Engineer: The target is an ArpU family phage transcriptional regulator from Paenibacillus.

Target sequence: MLLEAHVEVKDGDRHRVKQLLKAYPSMKAVVDISVWDHRVDQNAEYAGKCKAIERALEALPYEGKEILTRCFFEQKKDKYIYEFVLKIPKSTYDVYKSRAIHTMSSILKAANLI

Starting minibinder sequence: SSGLTPEELKAKIASDQRLLAAAQARMAQFRAAIARNSGDTEAVKELKLYLDAAAGLAEGVSEEIGDLQEDLRQ

Analyst: All structures and binding effects here are computed predictions, not experimental measurements.

Engineer: What does the binder edit Leu49→Gln do to binding?

Analyst: It is predicted to impair it greatly. Leu49, in the binder's second helix, rests against target Ala59 and Ile107, whereas the glutamine variant cannot be placed reliably. A polar amide probably suits that nonpolar patch poorly. The starting sequence remains the working design.

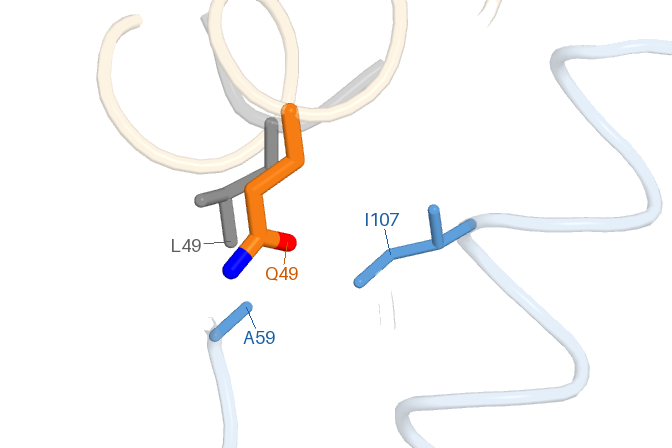
Binder Leu49→Gln overlaid on the earlier pose, with the old side chain gray, the new one orange, and target Ala59 and Ile107 blue. Only one of the repeated predictions is pictured each time, with dashes for its possible hydrogen bonds; the discussion ignores those that don't recur across predictions.

Engineer: How does Leu68→Val fare against the working design?

Analyst: It fares worse in the predictions, so leucine stays. Binder Leu68, late in the second helix, has no consistent target contact, and the variant's pose is uncertain. Contacts leave this result unexplained.

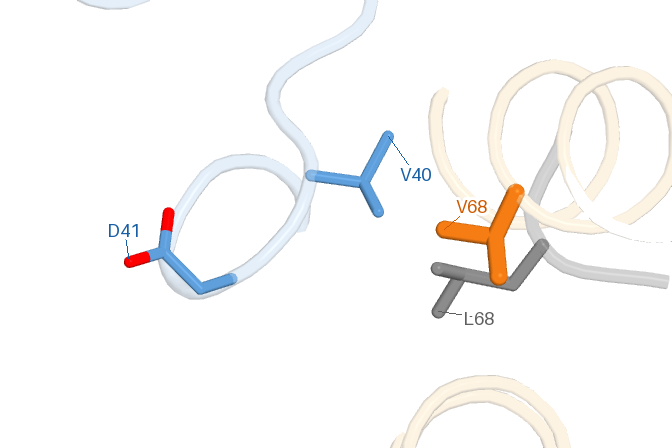
Binder Leu68→Val, with target Val40 and Asp41.

Engineer: Gain, loss or no change from Asp67→Leu?

Analyst: A large predicted gain, and the edit is carried forward. The aspartate, also in the second helix, has no stable partner, and leucine only grazes target Gln42. Elsewhere, binder Tyr50 gains packing against target Ala5 and a hydrogen bond to its backbone. So light a local contact explains little; replacing aspartate, a poor helix former, may steady the helix.

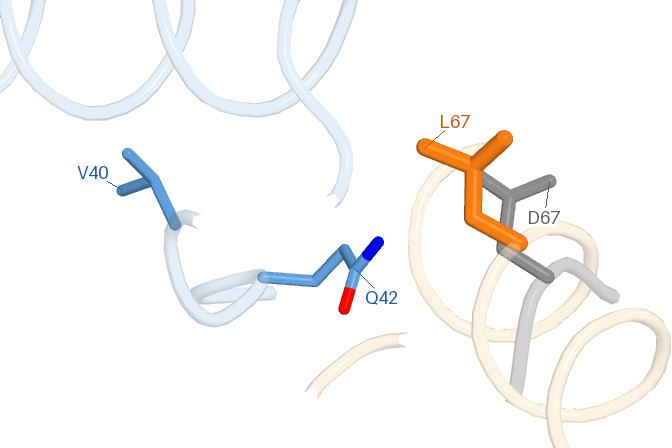
Binder Asp67→Leu, with target Val40 and Gln42.

Engineer: Does Leu49→Val outperform the working design?

Analyst: No, it is predicted to underperform badly and is dropped. Valine still meets target Ala59 and Ile107. Binder Glu63 gains a salt bridge to target Lys51, while binder Glu46 loses its hydrogen bond to target His6. Being nonpolar is apparently not enough here: the shorter, beta-branched valine may fill the patch less well.

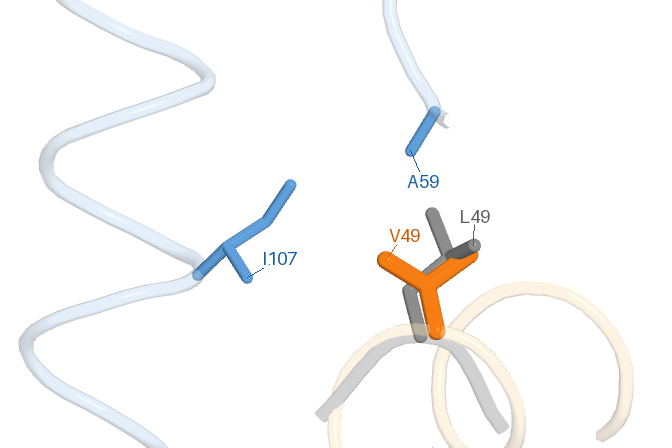
Binder Leu49→Val, with target Ala59 and Ile107.

Engineer: Which is expected to bind more tightly, Asp16→His or the working design?

Analyst: The working design is, so Asp16 stays in the binder's first helix. Either side chain lies against target Ala44. Binder Lys12 gains a salt bridge to target Asp41, but binder Glu64 loses contact with target Gln42. That exchange does not clearly explain the decline.

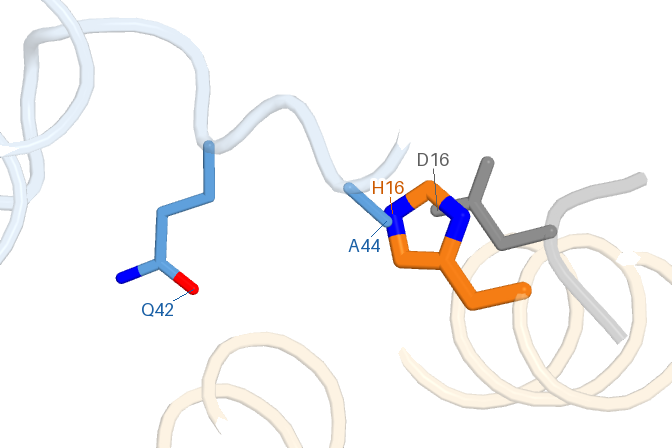
Binder Asp16→His, with target Gln42 and Ala44.

Engineer: True or false: Tyr50→Val would boost predicted affinity.

Analyst: False; computed affinity falls sharply, and tyrosine stays. From the second helix, binder Tyr50 touches target Ala5, Val7, Ile107 and Ala110 and hydrogen-bonds to the Ala5 backbone. Valine reaches target Ala5, Ala110 and Ala111 but lacks that bond. Binder Phe30 also loses target Leu3 and Ala110, and binder Arg26 loses packing with target Asn112, though binder Asp71 gains a hydrogen bond to target Gln42. The large ring and its hydroxyl seem to anchor this region.

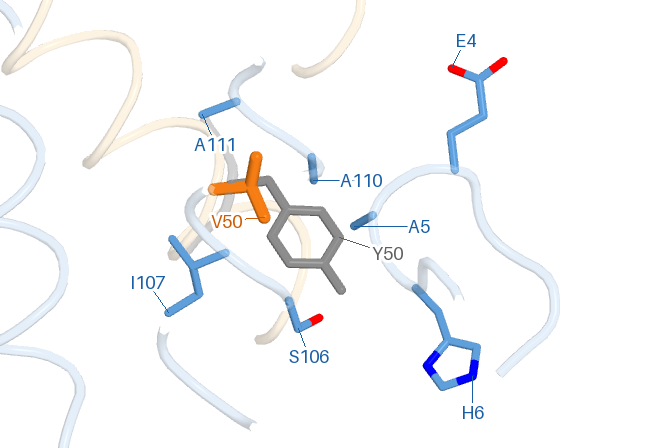
Binder Tyr50→Val, with target residues including Ala5, Ile107, Ala110 and Ala111.

Engineer: What does Leu57→Val do to binding?

Analyst: It improves predicted binding and joins the working design. Midway along the second helix, valine keeps leucine's contact with target Gly48 and adds target Leu113. Binder Glu64 gains a hydrogen bond to target Ser34, while binder Leu19 loses touch with target Glu45. A compact side chain may sit more snugly over the glycine.

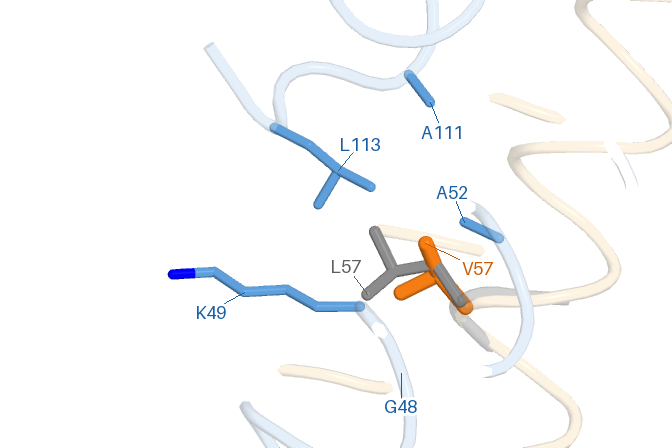
Binder Leu57→Val, with target Gly48, Lys49, Ala52, Ala111 and Leu113.

Engineer: How does Gln29→Phe fare?

Analyst: Far worse, by prediction, and it is set aside. Gln29, in the binder's first helix, only brushes target Met1, and phenylalanine finds no lasting partner. The binder shifts position, and its Glu64 loses the bond to target Ser34. The bulky ring may disturb the docking while adding no packing of its own.

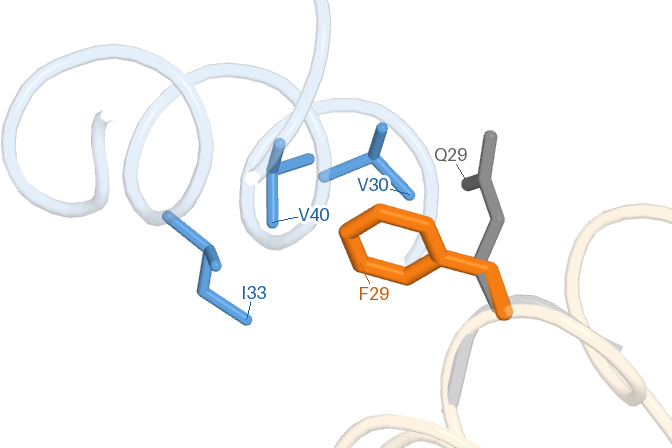
Binder Gln29→Phe, with the old binder overlaid on the new pose and target Val30, Ile33 and Val40 drawn.

Engineer: Gain, loss or no change from Leu49→Arg?

Analyst: A large predicted loss, so leucine stays. Arginine still reaches target Ala59 and Ile107, but hydrogen bonds disappear from binder Glu64 to target Ser34 and from binder Asp71 to target His38. Together with glutamine and valine, this suggests that the patch needs both leucine's shape and its nonpolar character.

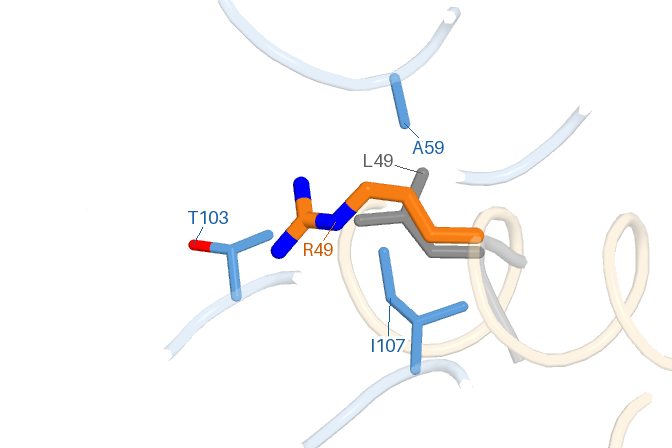
Binder Leu49→Arg, with target Ala59, Thr103 and Ile107.

Engineer: Does Glu46→Lys outperform the working design?

Analyst: Yes, it is predicted to, and it is kept. Early in the second helix, glutamate only skims target Ala5 and His6, whereas lysine settles against that alanine. Binder Gln29 also gains contact with target Leu3. Lysine's long hydrocarbon stem may supply packing, and its charge may help, although no new salt bridge appears.

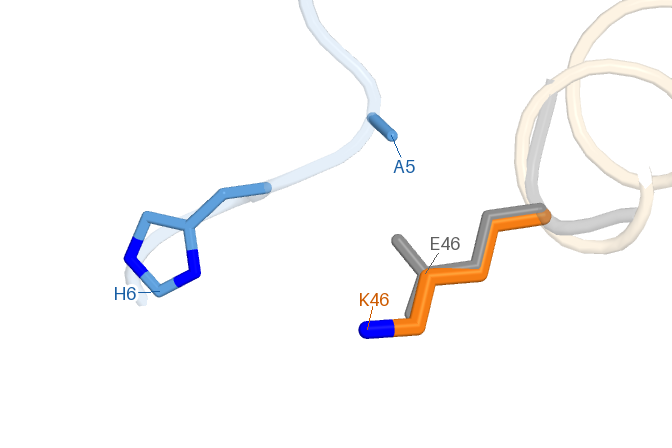
Binder Glu46→Lys, with target Ala5 and His6.

Engineer: Which is modelled to bind more tightly, Lys46→Leu or the working design?

Analyst: The working design is, so lysine remains. Leucine keeps the contact with target Ala5, and binder Tyr50 gains a hydrogen bond to target Ser106, but binder Gln29 and Phe30 both lose target Leu3. A flexible, positively charged side chain may suit this spot better than a branched, nonpolar one.

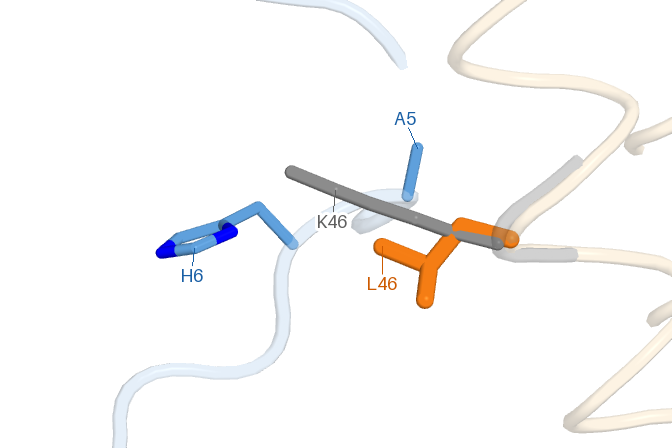
Binder Lys46→Leu, with target Ala5 and His6.

Engineer: True or false: Glu64→Ile would boost predicted affinity.

Analyst: True, computed affinity goes up, and the edit is carried forward. This second-helix glutamate lies against target Asn43, Ala44 and Ala47; isoleucine keeps those and adds target Gln42. Binder Ser2 also picks up target His38. The alanine-rich surface plausibly prefers a nonpolar partner to a carboxylate, which is costly to shield from water.

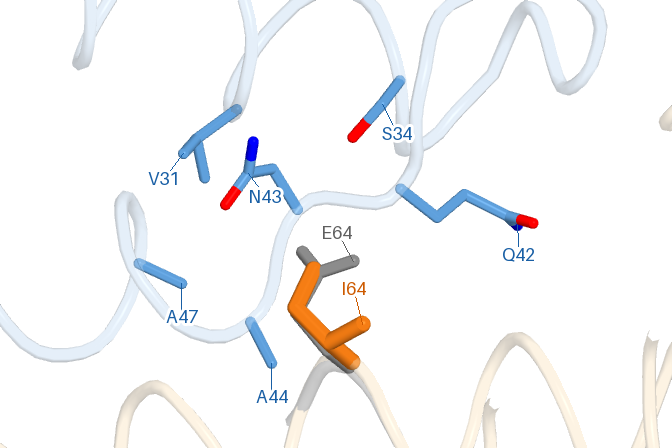
Binder Glu64→Ile, with target residues including Gln42, Asn43, Ala44 and Ala47.

Engineer: What does Ser2→Ala do to binding?

Analyst: It has essentially no predicted effect, so serine stays. In the binder's opening loop, Ser2 leans on target His38. Alanine instead touches target Arg39, and both it and binder Ser1 form backbone-to-backbone hydrogen bonds with target His38. Such bonds at a probably flexible end may do little more than replace bonds to water.

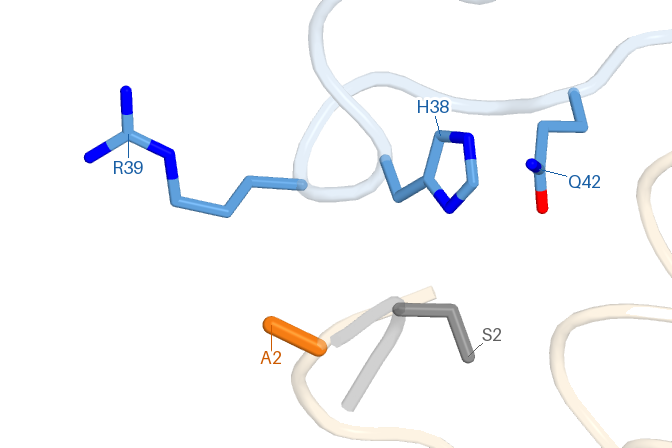
Binder Ser2→Ala, with target His38, Arg39 and Gln42.

Engineer: How does Leu67→Glu fare?

Analyst: About equally in the predictions, and leucine is retained. Binder Leu67 by now rests on target Val35, while glutamate makes only glancing contact with target Ser34, Val35, His38 and Gln42. Since a negative charge is tolerated, the earlier gain over aspartate may reflect helix preference, which leucine and glutamate share, more than nonpolar packing.

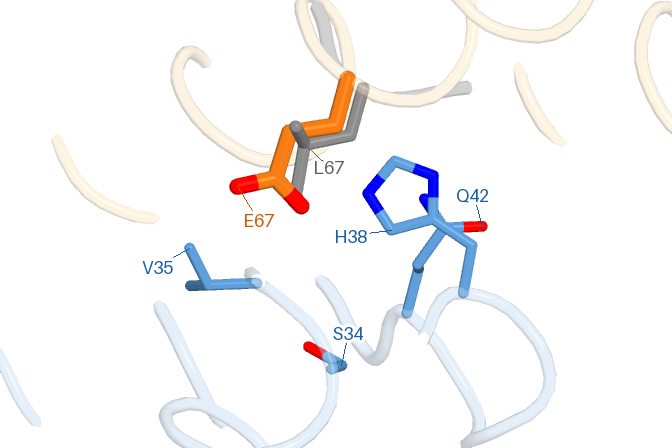
Binder Leu67→Glu, with target Ser34, Val35, His38 and Gln42.

Engineer: Gain, loss or no change from Ser1→Asn?

Analyst: No appreciable change is predicted, so it is not adopted. At the binder's tip, either residue just grazes target His38 and Arg39. Binder Tyr50 gains contact with target Ser106, to no evident benefit.

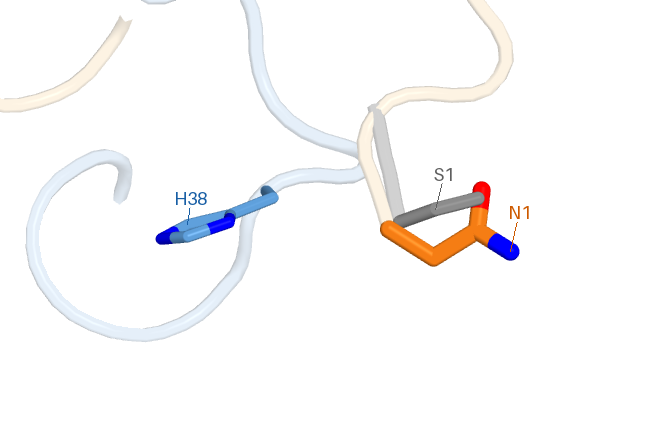
Binder Ser1→Asn, with target His38.

Engineer: Does Arg36→Met outperform the working design?

Analyst: No, they are predicted to perform alike, and arginine stays. Arg36, in the binder's first helix, forms a salt bridge with target Glu4, while methionine has no consistent partner. The bridge apparently contributes little, as is common for ion pairs exposed to water.

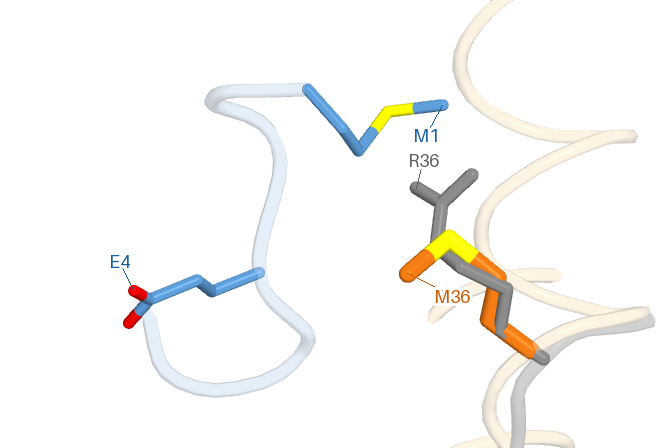
Binder Arg36→Met, with target Met1 and Glu4.

Engineer: Which design ranks best overall?

Analyst: The one combining Glu46→Lys, Leu57→Val, Glu64→Ile and Asp67→Leu. It is predicted to bind far better than the start, with a confidently modelled interface.

Its sequence: SSGLTPEELKAKIASDQRLLAAAQARMAQFRAAIARNSGDTEAVKKLKLYLDAAAGVAEGVSEIIGLLQEDLRQ

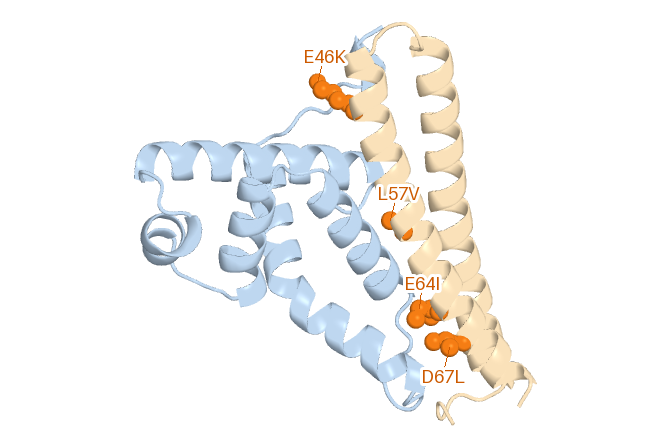
The whole final complex, with the target pale blue, the binder pale orange and the side chains that differ from the start as orange spheres.

Engineer: What does this target want from a binder?

Analyst: The predictions favor an interface carried mainly by the binder's second helix. Leucine at 49 covers target Ala59 and Ile107, and tyrosine at 50 spans target Ala5, Val7, Ile107 and Ala110 while bonding to the Ala5 backbone. They also favor lysine at 46 beside target Ala5, a compact valine at 57 over target Gly48 and Leu113, a nonpolar isoleucine at 64 against target Ala44 and Ala47, and leucine or glutamate at 67, perhaps as good helix formers. Binder Asp52 and Glu59 supply modelled salt bridges to the target's Lys51 and Arg55 patch, though no variant tests them.

On the binder, the predictions advise most strongly against glutamine, valine or arginine at 49, valine at 50, phenylalanine at 29 and aspartate at 67. They also disfavor histidine at 16, leucine at 46 and valine at 68. The edits at 1, 2 and 36 matter little, suggesting that well-fitted side chains along the second helix count for more than extra polar contacts at the edges.